Mutating a Minibinder Against the Cyn Operon Transcriptional Activator

A tryptophan on a target helix was the most distinctive residue of this site on the Cyn operon transcriptional activator. The binder was a 67-residue miniprotein with two helices. All structures and binding outcomes here were predicted, with no affinity measurements behind them.

Target sequence: MFRGMEYVYAVYQEKSISRAAERLCISQPSLSANIKRIEGKVGYPLFDRSTKPLSLTECGEKYIQSIEKIMAVENEFADYVNDWGDLKTGSLVLGGSSLFASWVLPGLIGRFSARYPKVHVELVEESTAELARLLQQGRIDMMLDNCKLDPKLFDHAVYREETLFLAVPYKFPAIQEASPYIVSREMIVTGGWKDESVKPVPLELFAREPFVMLKPENDTRKRAVEILQTAGITPDISLELDQQLTSYHVVCSGLGVAFVSDTLIREVPARPDVVYFKLPEARRSRRLRFYWKAGRYRTRAMEEFLKHTTTPAPQT

Starting binder: MTLREIRRRMERRERFFEEEEEVFERLAEKLKEARKNSKNPEEFREEQRKIYKEFQKLYKEIEREVF

Predicted structure:
């Protein structure tokens, strides 16, 4: 009943029989006949033809999940065979959300590709939720993220600890009183901010300033609100954005204060119009991790990439 | 994104930051005006969403043009 499963999967991906037929280089009547033949062998419809766009039935959803498992087994064996030789060919598909895909992963990939120039490398930018789904489907090999993913579904290796700082426009009047607490970009990049002589900023100095935050489901947003609440502050959230990089630029334009990571600070150009402050210890730090599907075969490309970027995850 | 596209992004990174700065300045100006013109927080939030959608389109266009 899985002979010809590539026809069903193509229709699923395109959500259109006509577009799938074009991709497969066959006629639409031929594709439709193959789909009906497979549905006949299964004994139930796989697609709901009454919807626009075309959707799966409940049986169709299970059939797609089964296809994805079969494809994962096939790919795993192909990867195993490829690893018998030198790492002269092969592939590595990495995923990252916004900041990681745009600025962090490109640098890491550049260094990896210099060492392994014949390995085919791709980078996928998607949301954390979509990347996790792609990992389970075997469509990407690893993702970089600061969210904690389910350890039953995903293995990980720690890339680094990521710390939040308060970013404030230099022109804000509150800077005069806050100036003893300014932490330079260099101190953030080198880790010099960790010295006990560098004190967290009294957050009440900014209590009445407009805050620029990410959406409520974002980890940075949750941490920012918790840090402010612990300091007795209910923030005036004047702008709500999707991306930390956008928040950073809005701060540079003088529109408010934001919580930004040292990951972002390392990657953006130095700017004289923004200054940074150390936060109280609670909730300011999180781990940035590479994730892959739990228990999958780790290709030699994955092993070499992780070897040069990470420390192995602690056993728990 | 392919390795060629990744390398181009790294090579053109500073140019990209320069071009996006102008778009962010325009975004900031529109948001200031919307805040001034809105009668209540709910109206401002709805206007913010419209402005942000337009900004996302412009940002994607610059990304394509630079890279």
């Amino acid at each position: 009943m899985f002979r010809g499963m590539e026809y069903v999967y193509a229709v699923y991906q395109e959500k259109s029989i006509s577009r799938a037929a074009e991709r497969l280089c066959i006629s639409q009547p031929s594709l439709s006949a193959n789909i009906k033949r497979i549905e006949g062998k299964v004994g139930y419809p796989l697609f709901d033809r009454s919807t626009k766009p075309l959707s799966l039935t409940e049986c169709g959803e299970k059939y797609i999940q089964s296809i994805e498992k079969i494809m994962a087994v096939e790919n795993e064996f192909a990867d195993y065979v490829n690893d018998w030789g030198d790492l002269k060919t092969g592939s590595l598909v990495l995923g990252g959300s916004s900041l990681f895909a745009s600025w962090v992963l490109p640098g890491l990939i550049g260094r990896f590709s210099a060492r392994y120039p014949k390995v085919h490398v791709e980078l996928v930018e998607e949301s954390t939720a979509e990347l996790a789904r792609l990992l389970q489907q075997g469509r990407i090999d690893m993702m970089l993220d600061n969210c904690k993913l389910d350890p039953k579904l995903f293995d990980h290796a720690v890339y680094r600890e990521e710390t939040l700082f308060l970013a404030v426009p230099y022109k804000f009047p509150a800077i005069q009183e806050a100036s003893p607490y300014i932490v330079s970009r260099e101190m953030i990049v080198t880790g010099g901010w960790k010295d006990e002589s560098v004190k967290p900023v009294p957050l009440e100095l900014f209590a009445r300033e407009p805050f620029v935050m990410l959406k409520p489901e974002n980890d940075t947003r949750k941490r920012a609100v918790e840090i402010l609440q612990t300091a007795g502050i209910t923030p005036d959230i004047s702008l709500e954005l999707d991306q930390q990089l956008t928040s950073y630029h809005v701060v540079c334009s003088g529109l408010g204060v934001a919580f930004v990571s040292d990951t972002l600070i390392r990657e953006v150009p130095a700017r004289p119009d923004v200054v940074y402050f150390k936060l109280p210890e609670a909730r300011r730090s999180r781990r940035l991790r590479f994730y892959w599907k739990a228990g999958r075969y780790r290709t030699r490309a994955m092993e070499e990439f992780l070897k040069h970027t990470t420390t192995p995850a602690p056993q728990t | 994104m392919t390795l060629r596209e990744i390398r181009r992004r790294m090579e053109r990174r500073e140019r990209f930051f320069e071009e996006e700065e102008e778009v962010f300045e325009r975004l900031a100006e529109k948001l200031k005006e919307a805040r001034k013109n809105s009668k209540n927080p709910e109206e401002f939030r709805e206007e913010q969403r419209k402005i942000y959608k337009e900004f996302q389109k412009l940002y994607k266009e610059i990304e394509r043009e630079v890279f």

Initially, binder helix 1 ran past target P106, the tryptophan W103 and H249, while helix 2 touched target L239 and L241. Each design was made from the baseline, the best design up to that point. Below, residues belong to the binder unless marked as the target's.

Design 1. E20→V replaced a helix 1 glutamate that hydrogen-bonded to target H249. The result was a better predicted binder and became the baseline. Valine still lay against H249, while F17 gained target L245 and F55 gained target T246. A small nonpolar group may have suited this spot because burying a charge is costly.

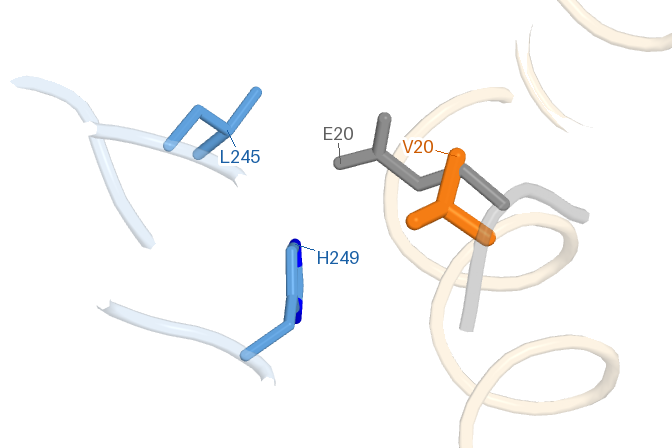
E20→V beside target L245 and H249, with the old side chain gray, the new one orange and target residues blue. Here and below, any dashes link polar atoms that lie close in one sampled model; only those that persist from model to model count as bonds in the text.

Design 2. V20→R/F24→W changed two neighbors of target H249, with F24 also touching target V250 and S253. This was a poorer predicted binder, with no reliable placement on the target. Crowding was plausible, since both side chains grew, but neither could be blamed alone.

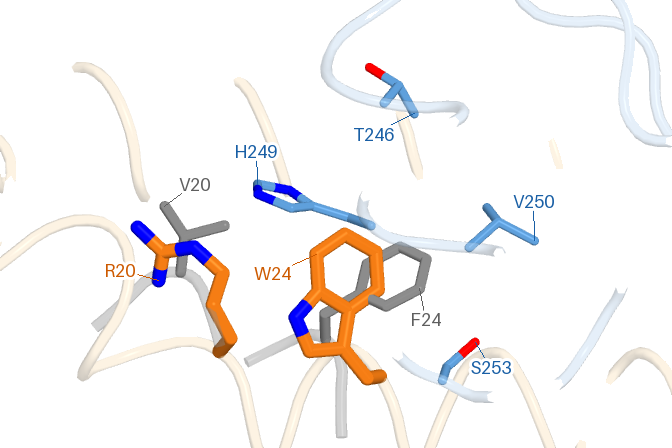
V20→R/F24→W near target T246, H249, V250 and S253.

Design 3. L3→M altered an early helix 1 residue resting on target S113. Predicted binding was essentially unchanged, so leucine stayed. Methionine also reached target I109 and V121, but the extra contacts brought no evident benefit.

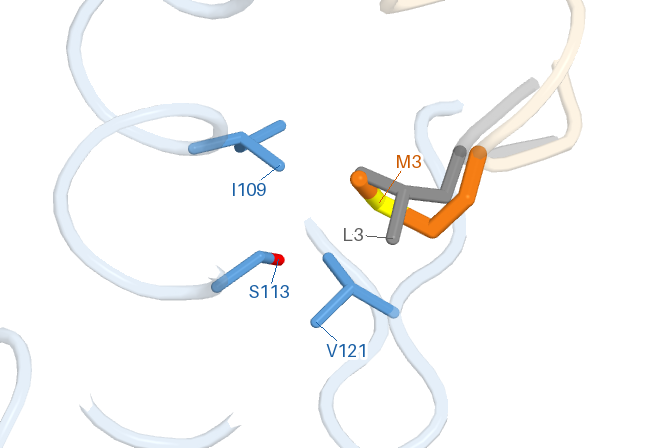
L3→M with target I109, S113 and V121.

Design 4. R13→S/E21→Q/E63→K changed three charged residues. R13 had contacted target W103 and E267, E21 had paired with target R271, and E63 on helix 2 had grazed target S102. A better predicted binder emerged, and all three mutations were carried forward. In a shifted pose, S13 hydrogen-bonded to the target S102 backbone, Q21 bonded to target H249 and S253, and K63 formed a salt bridge with target E125. Together these may have outweighed the two lost salt bridges.

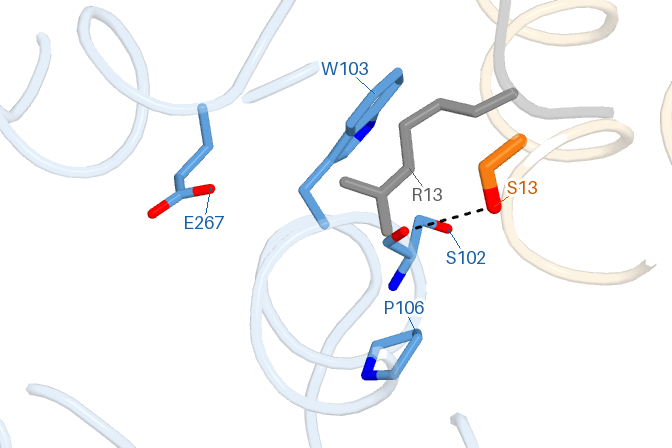
R13→S among target S102, W103, P106 and E267.

Design 5. A28→L enlarged a helix 1 alanine lying against target L255. It made a far poorer predicted binder, for which no dependable pose emerged. Alanine probably fitted a space too tight for leucine.

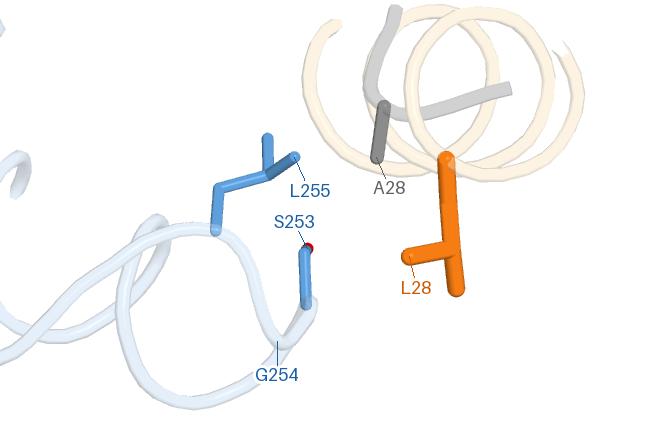
A28→L beside target S253, G254 and L255.

Design 6. Q21→K/Y59→F replaced the glutamine bonded to target H249 and S253, and a helix 2 tyrosine that brushed target T246. The pair gave a much poorer predicted binder whose position was uncertain. Lysine might have been repelled by target R271, though the loss of the tyrosine hydroxyl was not tested separately.

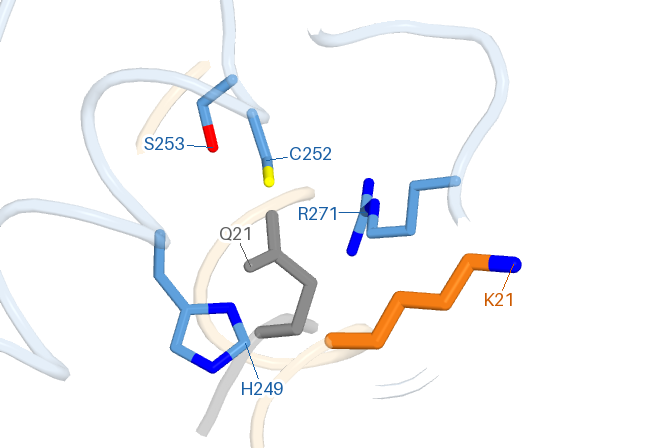
Q21→K with target H249, C252, S253 and R271.

Design 7. R9→H/S13→Q/E25→L changed three polar contacts on helix 1. R9 had formed a salt bridge with target E125, S13 had sat against target S102 and W103, and E25 had paired with target R271. This design was a far poorer predicted binder and could not be placed confidently. Lost charge pairs or crowding at position 13 could have been responsible.

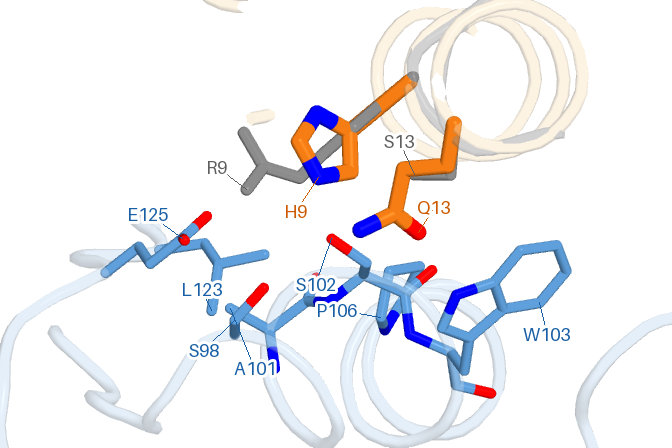
R9→H/S13→Q overlaid on the baseline pose, with target S98, A101, S102, W103, P106, L123 and E125.

Design 8. A28→Y/Y52→I replaced the alanine beside target L255 and a helix 2 tyrosine that by then had no stable partner. The outcome was a much poorer predicted binder without a trustworthy pose. Bulk at position 28 was the likelier cause, given design 5.

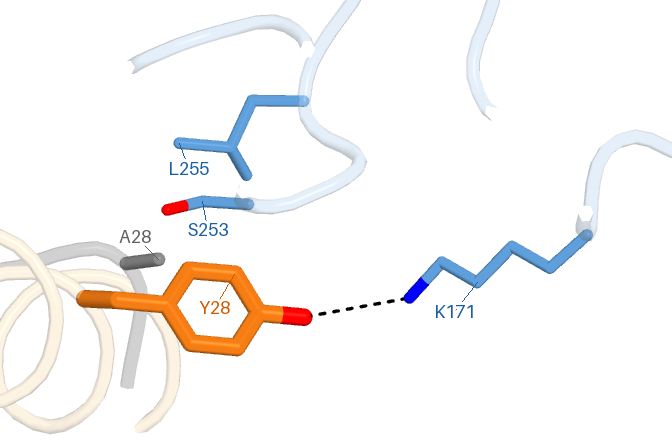
A28→Y near target K171, S253 and L255.

Design 9. R9→M/F17→N exchanged the arginine paired with target E125 and a phenylalanine surrounded by target W103, L245, Y248, H249, V268, P269 and R271. It yielded a poorer predicted binder. The pose moved, M9 only skimmed the surface, and N17 hydrogen-bonded to target T246. That bond probably could not repay the loss of both aromatic packing and a salt bridge.

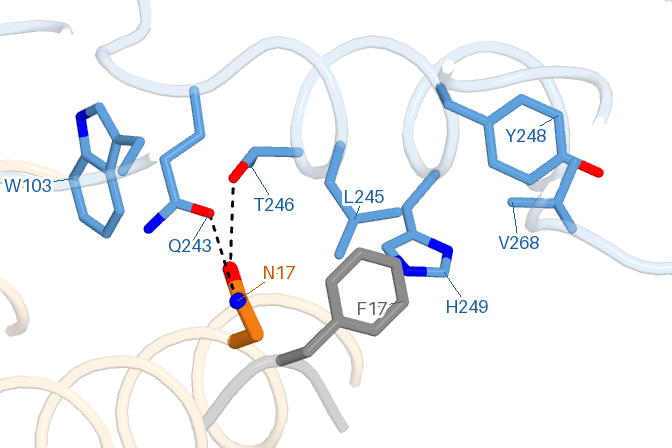
F17→N among target W103, Q243, L245, T246, Y248, H249 and V268.

Design 10. A28→Y/Q48→Y put tyrosines in place of the alanine touching target L255 and a helix 2 glutamine with no lasting contact. This was a far poorer predicted binder, and its binding mode was unresolved. The result again suggested limited room at position 28, while saying little about position 48.

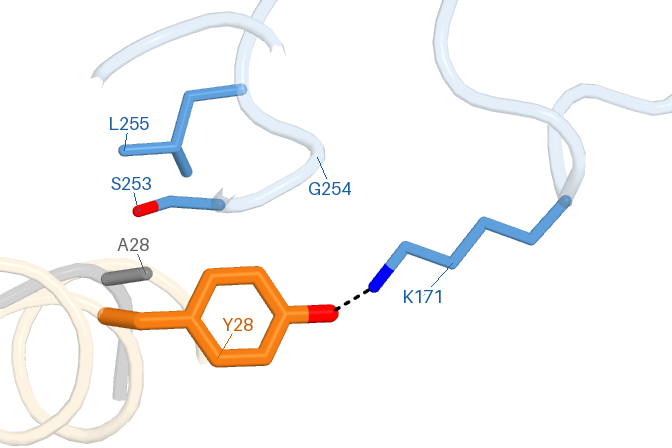
A28→Y with target K171, S253, G254 and L255.

Design 11. A28→M/K63→R changed the same alanine and the lysine paired with target E125. A much poorer predicted binder resulted, with no reliable pose. Since arginine preserved the positive charge, the simpler inference was that even flexible methionine was too large at position 28.

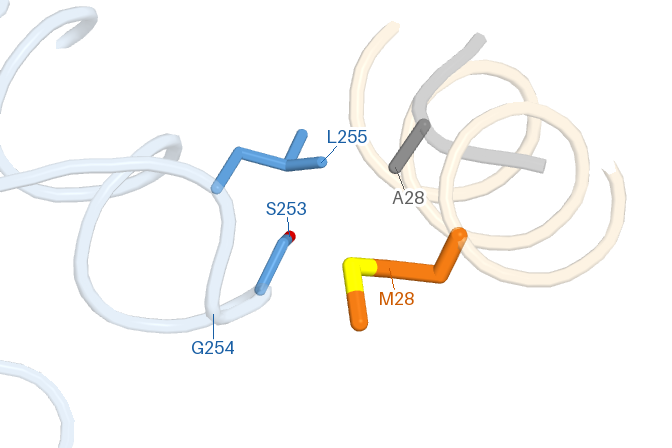
A28→M beside target S253, G254 and L255.

Design 12. Y52→E/E54→K altered two helix 2 residues, neither in steady contact with the target. The design was a far better predicted binder and became the baseline. E52 lay against target L239 and E240 and hydrogen-bonded to the latter's backbone, while K54 found no stable partner. M1 also moved its backbone pairing from target V121 to L123. E52 may have anchored helix 2, although an indirect contribution from K54 remained possible.

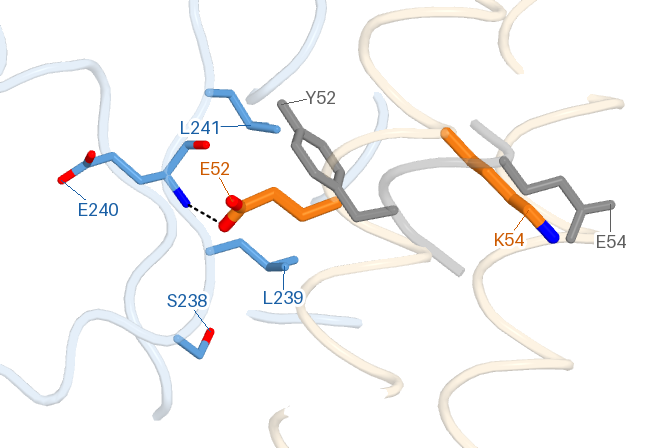
Y52→E/E54→K with target S238, L239, E240 and L241.

Design 13. K32→W replaced a lysine late in helix 1 that leaned on target L255. This one mutation produced a far poorer predicted binder. Tryptophan made no lasting contact, and E52 lost its hold on target L239 and E240. The rigid ring perhaps could not lie where the slender lysine had, unsettling the neighboring helix.

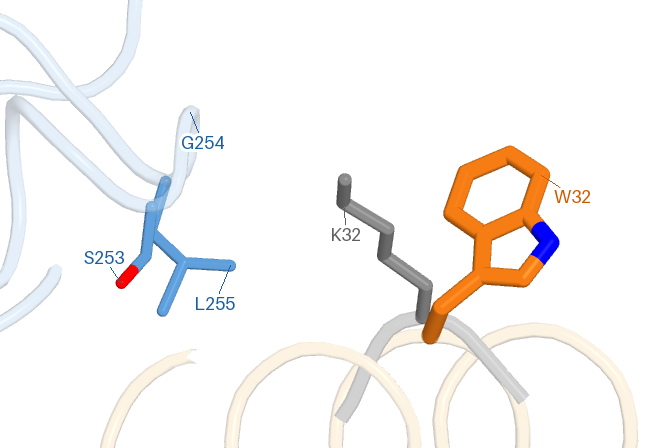
K32→W near target S253, G254 and L255.

Design 14. I6→L moved the branch point of a helix 1 side chain touching target P106, I109 and L123. The isomer was a poorer predicted binder. Leucine kept the first two contacts but lost L123, and M1 switched to target V121. Shape therefore seemed to matter here, beyond hydrophobicity.

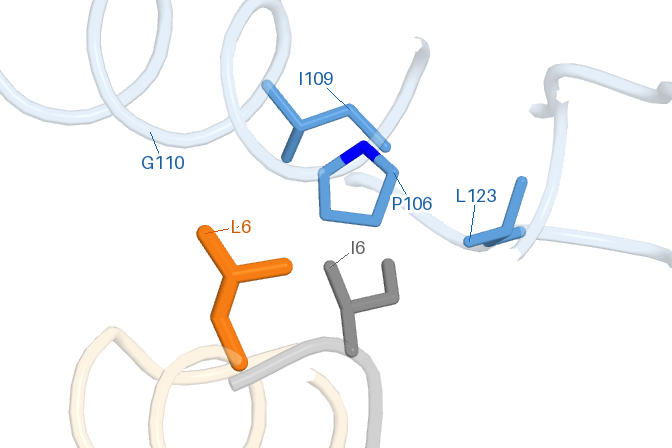
I6→L among target P106, I109, G110 and L123.

Design 15. M10→I/E18→M changed a helix 1 methionine covering target P106 and G107, and a glutamate at the fringe of target P269 and R271. Together they made a much poorer predicted binder. I10 retained only P106, M18 had no steady contact, and F17 lost target L245. Isoleucine's shorter reach or the loss of a negative charge near target R271 might have contributed.

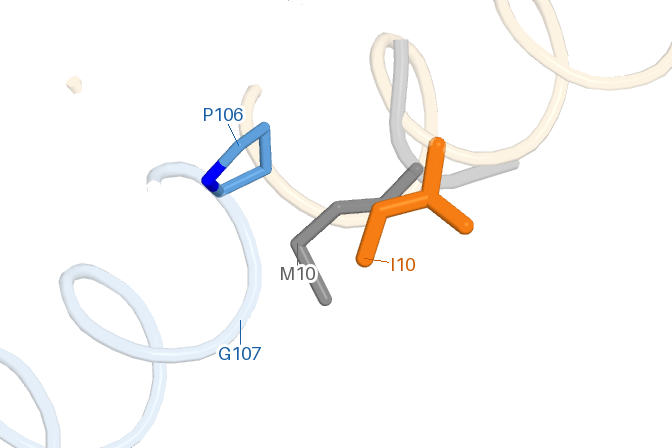
M10→I beside target P106 and G107.

Design 16. L31→I/K32→W/Q56→L altered two residues on target L255 and a helix 2 glutamine hydrogen-bonded to the side chain and backbone of target D242. It was a far poorer predicted binder. I31 kept its contact, W32 did not, and L56 merely grazed target L241. K32→W had been damaging alone, so the cost of losing the glutamine's bonds remained unclear.

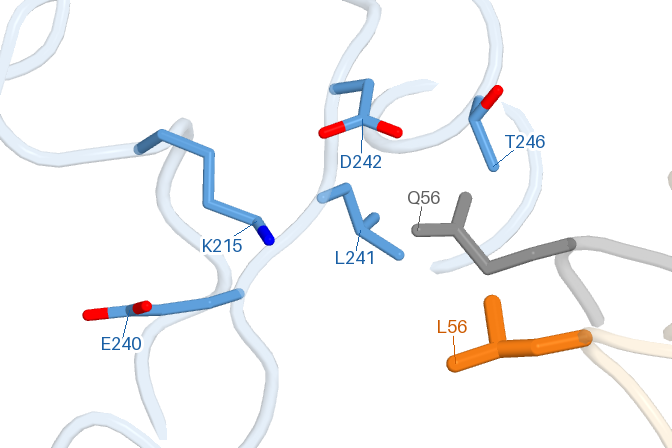
Q56→L with target K215, E240, L241, D242 and T246.

Design 17. F16→M/F17→M/E52→I replaced a ring lightly touching target L245, the ring nestled among target W103 and its neighbors, and the glutamate bonded to target E240. The combination was a much poorer predicted binder with no convincing pose. Losing the F17 and E52 contacts was a likely reason, though their shares could not be separated.

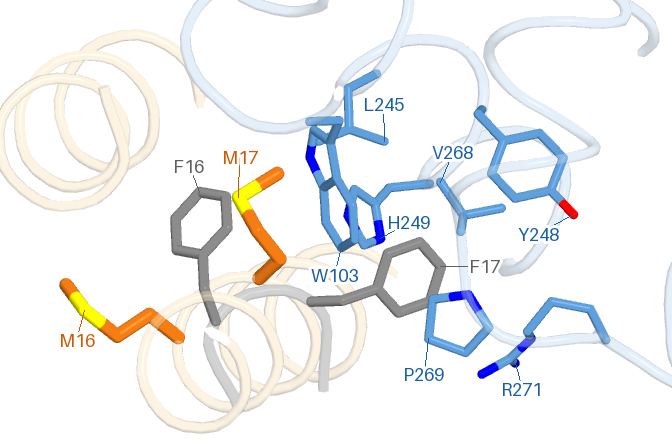
F16→M/F17→M overlaid on the baseline pose, with target W103, L245, Y248, H249, V268, P269 and R271.

Design 12 was the best overall. It carried R13→S/E20→V/E21→Q/Y52→E/E54→K/E63→K, had a confidently modelled interface, and was a far better predicted binder than the start.

Final binder: MTLREIRRRMERSERFFEEVQEVFERLAEKLKEARKNSKNPEEFREEQRKIEKKFQKLYKEIKREVF

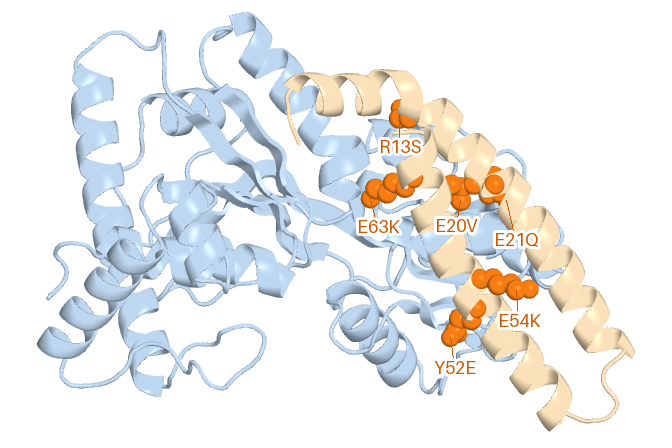
The final complex, with the target pale blue, the binder pale orange and side chains that differ from the start as orange spheres.

The predictions favored a closely fitted nonpolar face on helix 1: isoleucine at 6 and methionine at 10 over target P106, phenylalanine at 17 beside target W103, and valine at 20 with phenylalanine at 24 against target H249. Near target L255, they favored alanine at 28 and a slender lysine at 32.

Around that face, the favored polar residues were R9 and K63 for target E125, a small S13 beside target W103, Q21 for target H249 and S253, E25 for target R271, and E52 and Q56 for target E240 and D242. Support for these came from combined mutations, so their individual value was less certain. The predictions argued most clearly against enlarging position 28 or placing tryptophan at 32, and less strongly against leucine at 6. Every design that gave up R9 or F17 was also a poorer predicted binder.